The target is a phage repressor: MKINNNLKLQREKVGLTQLEVAQKAKITERSYQYYEAGERLPNIRTALKIARILNTNCEKLFNE

The starting antibody Fv, with heavy (HC) and light (LC) chains each numbered sequentially: VH: EVQLVQSGAEVKKPGSSVKVSCKASGYTFTDYTYHWVRQAPGQGLEWIGEIEAETGYTNYNQKFKDRATLTVDKSTSTAYMELSSLRSEDTAVYYCARFLISDYIDIPFSIWGQGTLVTVSS VL: DIQMTQSPSSVSASVGDRVTITCKASQGISNYLAWYQQKPGKSPKLLIYAANNRPSGVPSRFSDSGSGTDFTLTISSLQPEDFATYFCQQYLSYTLTFGGGTKVEIK

Folding the sequences together gives this model.
Amino acid sequence: MKINNNLKLQREKVGLTQLEVAQKAKITERSYQYYEAGERLPNIRTALKIARILNTNCEKLFNE
Amino acid sequence: EVQLVQSGAEVKKPGSSVKVSCKASGYTFTDYTYHWVRQAPGQGLEWIGEIEAETGYTNYNQKFKDRATLTVDKSTSTAYMELSSLRSEDTAVYYCARFLISDYIDIPFSIWGQGTLVTVSS
Amino acid sequence: DIQMTQSPSSVSASVGDRVTITCKASQGISNYLAWYQQKPGKSPKLLIYAANNRPSGVPSRFSDSGSGTDFTLTISSLQPEDFATYFCQQYLSYTLTFGGGTKVEIK
């Protein structure tokens, strides 16, 4: 089942590509794409990194 | 035994389609993503796309997006690749391979199928 | 797409020799690189991934080094069964890409 999130919305707002976010978070673009698509959930450490990269917080990114 | 076993060789005419199967055994099929890679005679390796076995979520190489279709059948632990509108340059050995995405470390293509030769000729 | 340039295209060496194969990425890929061995008529076999992670059954004479853009596979003492073509592959980006291959010829 898909996991709702605001990753794509926030990423486009800050003007970053999926690859750029992945590189800054020290993960693969494939992993990031699975998170953005709602197919996988990042661990807490990775979620915090992504939130910082996207100038937001995990509550705004992953709150259903 | 952990393995991927592919369907047999195919000879196709230009403009037709081919569907290649890839059956997993010896492990939990739905824990992996399944990728398709082809190798033209005497050439290197080219990635076609991937499918997540649990969900059916797909990613494609943009070159193949309009012609390739990846599916899975969880009940038979089998992945499929269909390639349409075949041309002579699609003549290649087509491989399936499993890829592990995990929180600790990703493991690219740890197991490959034996390959399926698809020959496209008029 | 991230281009992977592999060199040399072939190498001829004797049993016991140290063999090095180079792979260069068109942009930084951190350590998201894998090496495969392919013998004639066979599917590729994973040798190393993510900096010196060797799957069970891969001999310790295979090692890699590098990060970023420049990577090297080393076979410390070439054995007769190492006759094969070797490919590098990056898996940082969405589209997976492979180097062109290096054929290692024994004797």

All structures and binding changes here are computed predictions, unconfirmed by measurement.

Problem: Is the HC I107D candidate predicted to retain less affinity than the starting design?

Solution: Yes, far less. I107, in CDR-H3, has no consistent target contact, and the mutant cannot be placed reliably. Contacts do not explain the loss, though a charge at this hydrophobic position might disturb the loop.

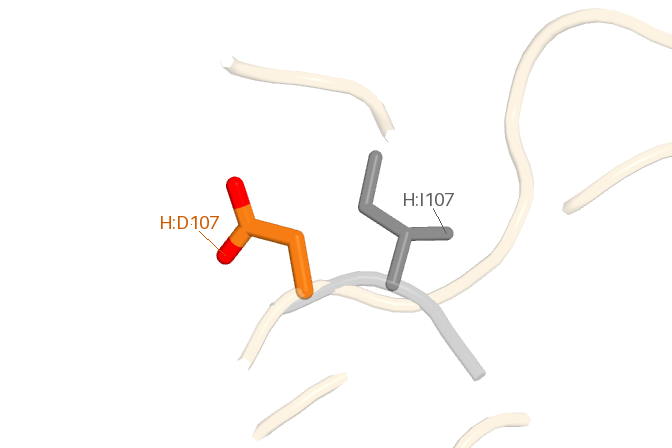
HC I107D, with no target residue near enough to draw; close-ups show old side chains in gray, new ones in orange and target residues in blue. Dashes in these pictures mark polar contacts in a single prediction; some don't hold up in repeat predictions, and the text doesn't count them.

Problem: Determine whether HC T55Q with HC D106G retains, exceeds or falls short of the running best's predicted binding.

Solution: It falls far short. T55 in CDR-H2 hydrogen-bonds to target E39, while D106 in CDR-H3 grazes target T28 and S31. The mutant's placement is uncertain. Glutamine may overreach, or glycine may loosen its loop.

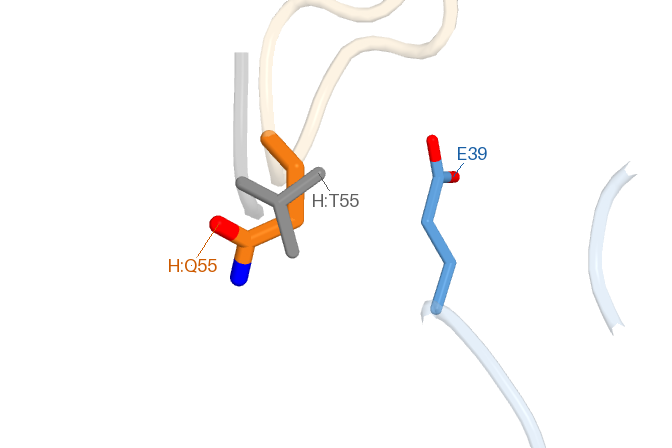
HC T55Q beside target E39.

Problem: Could HC E50D with HC Y57L weaken the interaction?

Solution: Yes, the pair is predicted to weaken it. In CDR-H2, E50 forms a salt bridge with target R30 and a hydrogen bond to target Y34, while Y57 rests against target Y34, A37 and E39. No dependable mutant structure emerges, but the shorter acid or the missing ring could be responsible.

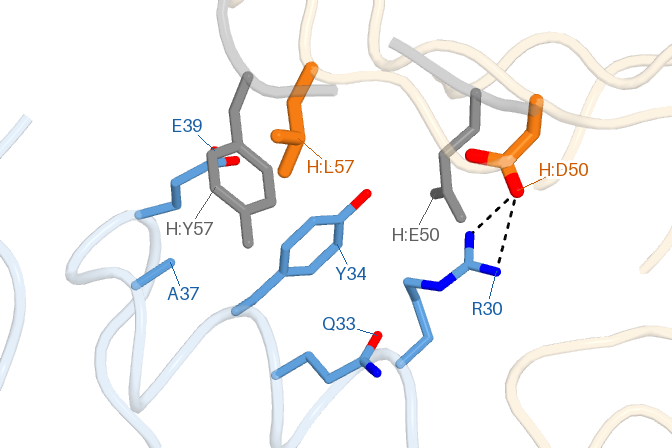
HC E50D and Y57L with target R30, Q33, Y34, A37 and E39.

Problem: Does HC D106Y undermine what the running best does well?

Solution: Yes, predicted binding drops sharply. D106 only skims target T28 and S31. Tyrosine may be too bulky there, although the mutant's binding mode is unresolved.

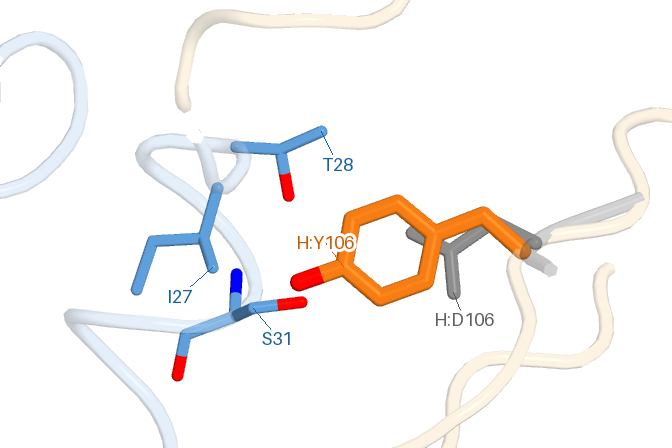
HC D106Y, overlaid on the earlier pose, with target I27, T28 and S31.

Problem: Could you check whether LC Q27L gives the target a stronger partner?

Solution: No, the predicted partner is about equivalent, and the mutation is not kept. Q27 in CDR-L1 brushes target L19 and Q23, and leucine brushes only Q23. This peripheral side chain seems to contribute little, whether polar or hydrophobic.

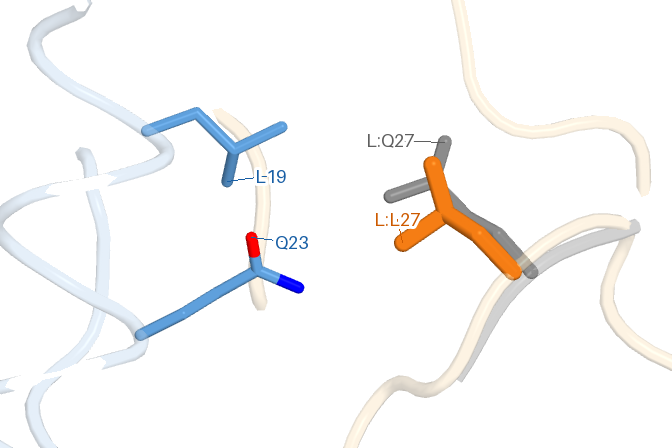
LC Q27L near target L19 and Q23.

Problem: Would the antibody bind better or worse after HC N59T with LC Y32A?

Solution: Much worse, by prediction. HC N59 in CDR-H2 hydrogen-bonds to target Q33. LC Y32 in CDR-L1 bonds to the target K26 backbone and lies against I27 and T28. Losing that ring is a plausible cause, but the mutations are not separated and the new contacts are uncertain.

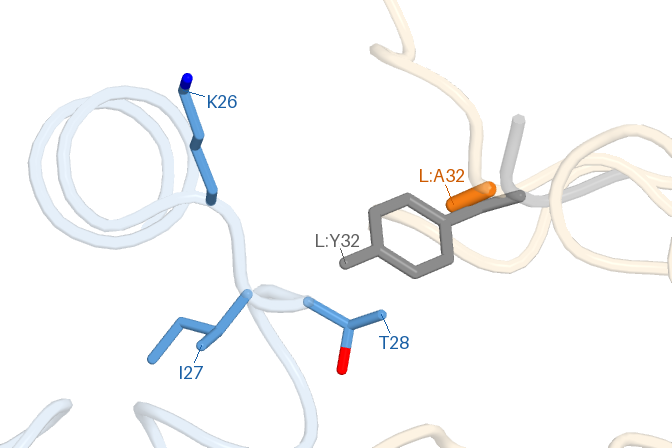
LC Y32A with target K26, I27 and T28.

Problem: Is the HC T33S candidate expected to retain less affinity than the running best?

Solution: Yes, it is expected to retain less. T33 in CDR-H1 only lightly meets target Y34 and R40, and the mutant has no trustworthy placement, so contacts do not explain the cost of removing a methyl group.

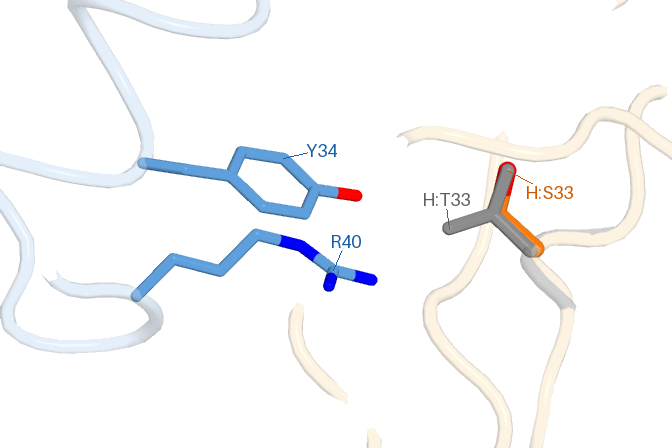
HC T33S near target Y34 and R40.

Problem: Determine whether HC E52D with LC Y94S retains, exceeds or falls short of the running best's predicted binding.

Solution: It exceeds it, replacing the starting design as the running best. In CDR-H2, the shorter D52 keeps the packing against target Y34 and the salt bridge to R40, without sitting close to negatively charged E39.

In CDR-L3, S94 keeps its backbone bonds to target E29 and R30, adds a hydrogen bond to the R30 backbone, and bonds to Q33 where tyrosine packed. LC S93 gains a bond to target E29, while HC E50 loses one to target Y34. Less repulsion and a closer polar fit may both help; neither mutation can be credited alone.

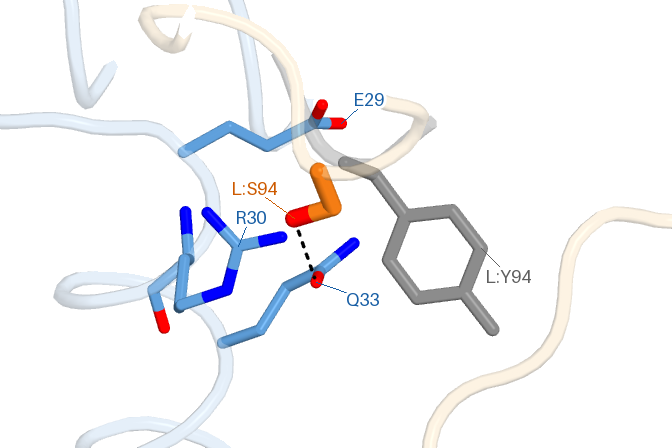
LC Y94S with target E29, R30 and Q33.

Problem: Could LC S94W weaken the interaction?

Solution: Yes, it is predicted to weaken it greatly. Tryptophan lies against target E29 and R30 and keeps its own backbone bonds, but loses serine's bonds to Q33 and the R30 backbone. LC S93 also releases target E29, although HC E50 regains target Y34. The large ring apparently substitutes poorly for this polar network.

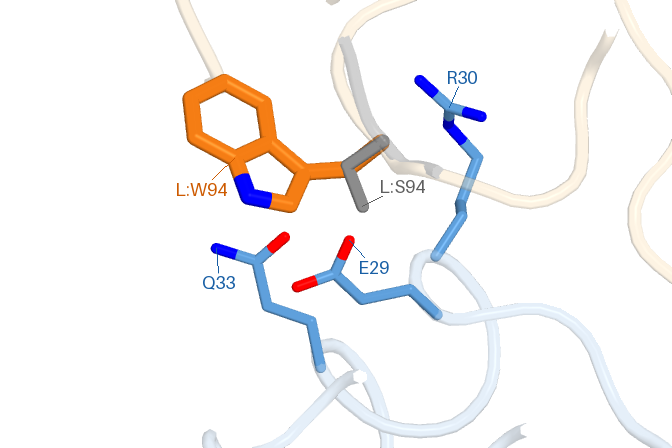
LC S94W with target E29, R30 and Q33.

Problem: Does LC S30N undermine what the running best does well?

Solution: No, it improves predicted binding and is carried forward. S30 in CDR-L1 makes no lasting contact, whereas the longer asparagine hydrogen-bonds to the target Q23 backbone.

Changes elsewhere may also contribute. HC Y57 gains packing against target R30, the HC I101 backbone bonds to target R40, and HC D106 bonds to target T28. Meanwhile, HC E50 loses its R30 packing, HC D52 its R40 salt bridge and HC T55 its E39 bond.

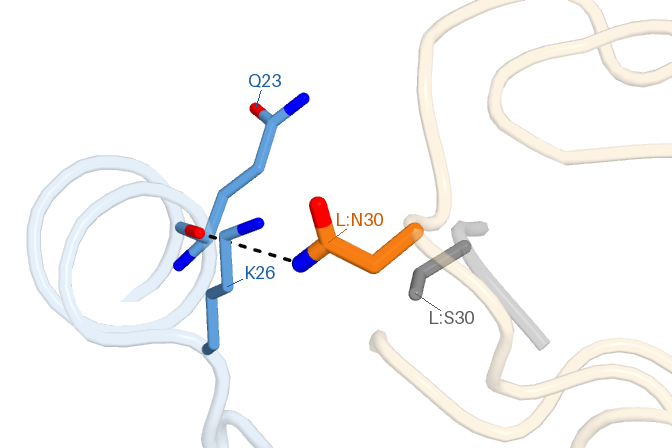
LC S30N with target Q23 and K26.

Problem: Could you check whether LC G28N with LC S94T gives the target a stronger partner?

Solution: No, the computed result is about equal, and neither is kept. Position 28 in CDR-L1 still bonds to target Q23, and position 94 to target E29. Both bonds use the antibody's backbone, which may explain the tolerance. Threonine is also small and polar, though its packing moves from target E29 to R30.

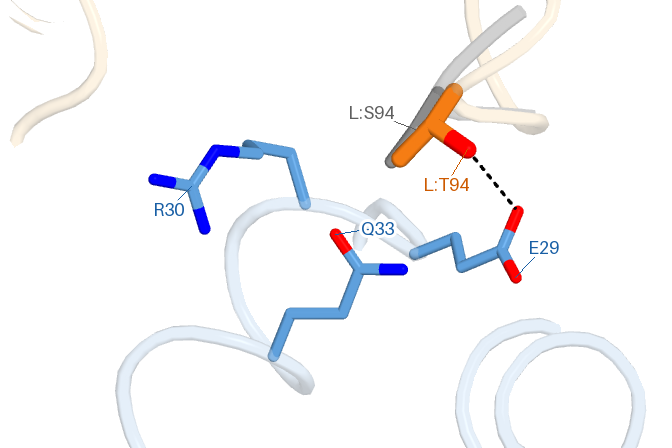
LC S94T with target E29, R30 and Q33.

Problem: Would the antibody bind better or worse after LC Y91Q with LC S94R?

Solution: Far worse, as modelled. In CDR-L3, Y91 grazes target T28, and glutamine grazes T28 and R30. R94 keeps the contacts with target E29 and adds a backbone bond to R30. HC contacts rearrange, with D52 trading its bond to target Y34 for the R40 salt bridge. The lost ring may have supported the loop, or arginine may fit poorly beside target R30.

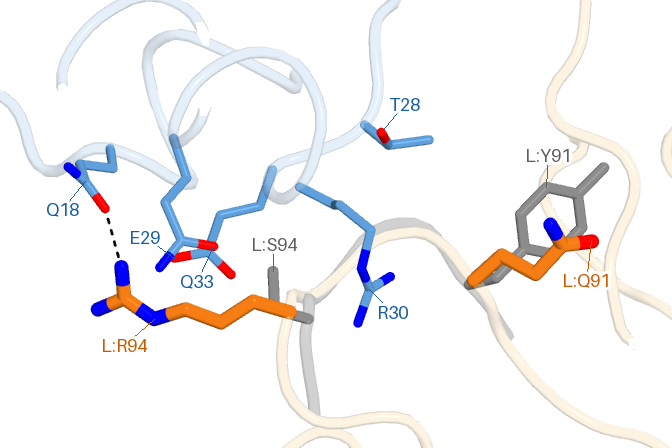
LC Y91Q and S94R with target Q18, T28, E29, R30 and Q33.

Problem: Is the LC L92K candidate predicted to retain less affinity than the running best?

Solution: Yes, much less. L92 in CDR-L3 nestles against target L19 and Q23 and pairs backbone to backbone with E29. Lysine's contacts cannot be assigned reliably, but its charge probably suits this partly hydrophobic helix surface poorly.

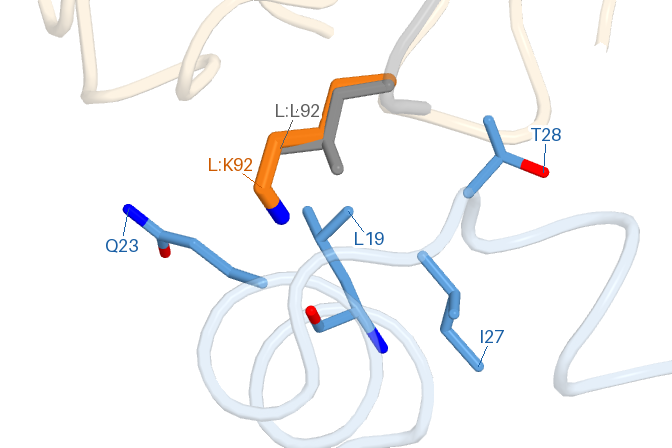
LC L92K, overlaid on the earlier pose, with target L19, Q23, I27 and T28.

Problem: Determine whether LC Y32S with LC S93W retains, exceeds or falls short of the running best's predicted binding.

Solution: It falls far short. S32 loses tyrosine's hold on target K26, I27 and T28. W93 exchanges serine's bond to target E29 for a backbone bond to R30. The antibody also shifts on the target, and either mutation could be the cause.

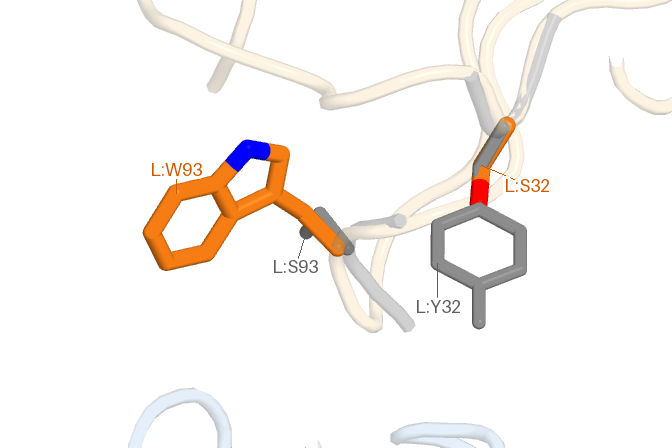
LC Y32S and S93W, with the old binder overlaid on the new pose and no target residue near enough to draw.

Problem: Could LC Y32L with LC S94P weaken the interaction?

Solution: Yes, a large loss is predicted. The new arrangement is uncertain, but leucine lacks the ring and hydroxyl that Y32 offers target K26 through T28. Proline lacks a backbone NH and could break the bond from position 94 to target E29.

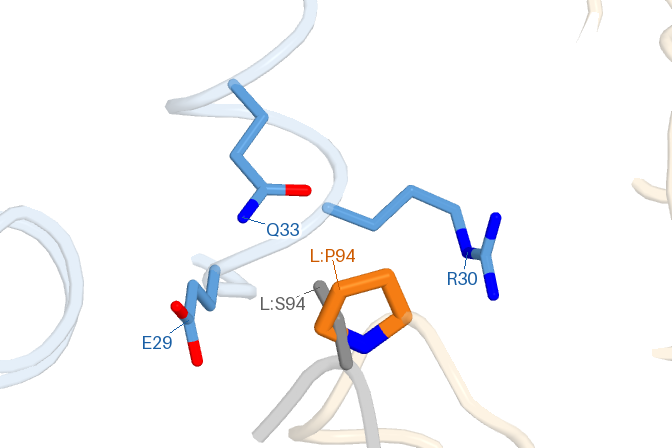
LC S94P with target E29, R30 and Q33.

Problem: Does LC N30Q undermine what the running best does well?

Solution: Yes, predicted binding is weaker. Glutamine still bonds to the target Q23 backbone, but several HC changes that accompanied N30 reverse, including Y57's packing against target R30 and I101's bond to target R40. The extra methylene may preserve the local bond at the expense of the overall fit.

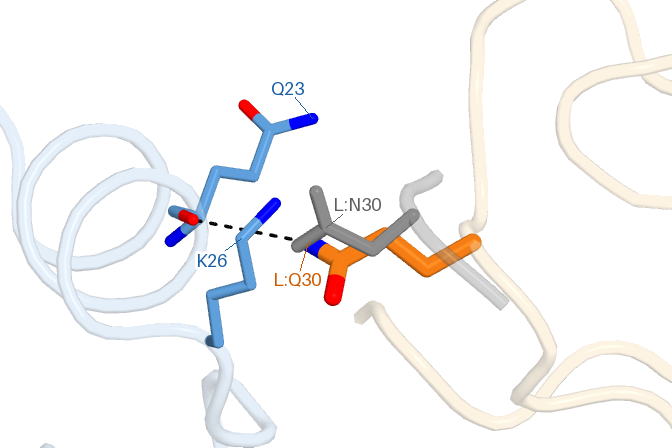
LC N30Q with target Q23 and K26.

The overall best carries HC E52D, LC S30N and LC Y94S. Its interface is modelled with confidence, and it is predicted to bind far better than the starting design.

Its sequence: VH: EVQLVQSGAEVKKPGSSVKVSCKASGYTFTDYTYHWVRQAPGQGLEWIGEIDAETGYTNYNQKFKDRATLTVDKSTSTAYMELSSLRSEDTAVYYCARFLISDYIDIPFSIWGQGTLVTVSS VL: DIQMTQSPSSVSASVGDRVTITCKASQGINNYLAWYQQKPGKSPKLLIYAANNRPSGVPSRFSDSGSGTDFTLTISSLQPEDFATYFCQQYLSSTLTFGGGTKVEIK

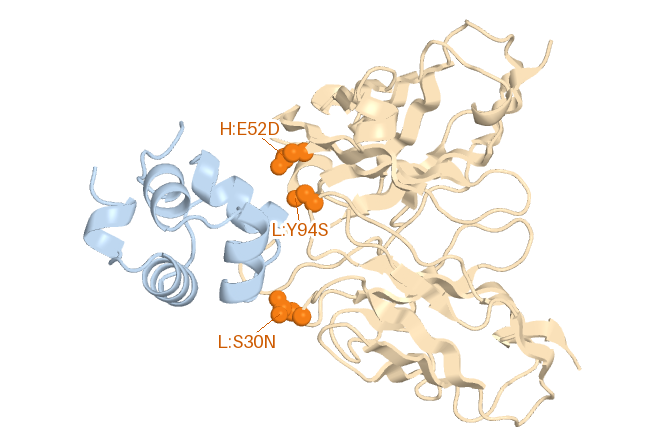
The final complex, with the target pale blue, the binder pale orange and the side chains at HC E52D, LC S30N and LC Y94S as orange spheres.

The predictions favor an LC that follows the target from L19 to E29, often bonding to its backbone. They favor asparagine over serine or glutamine at LC 30, tyrosine at LC 32 and hydrophobic leucine at LC 92. Small hydroxyl side chains suit LC 93 and 94, beside target E29.

On the HC, the favored design engages target R30, Y34 and R40 through acidic E50, the shorter acid D52, aromatic Y57 and hydrophobic I101, while D106 bonds to target T28.

The predictions argue against lysine at LC 92 and bulky rings at LC 94 or HC 106. Paired mutations also caution against removing the LC Y32 ring or placing arginine or proline at LC 94. HC T33 and I107 appear worth preserving despite making little or no target contact.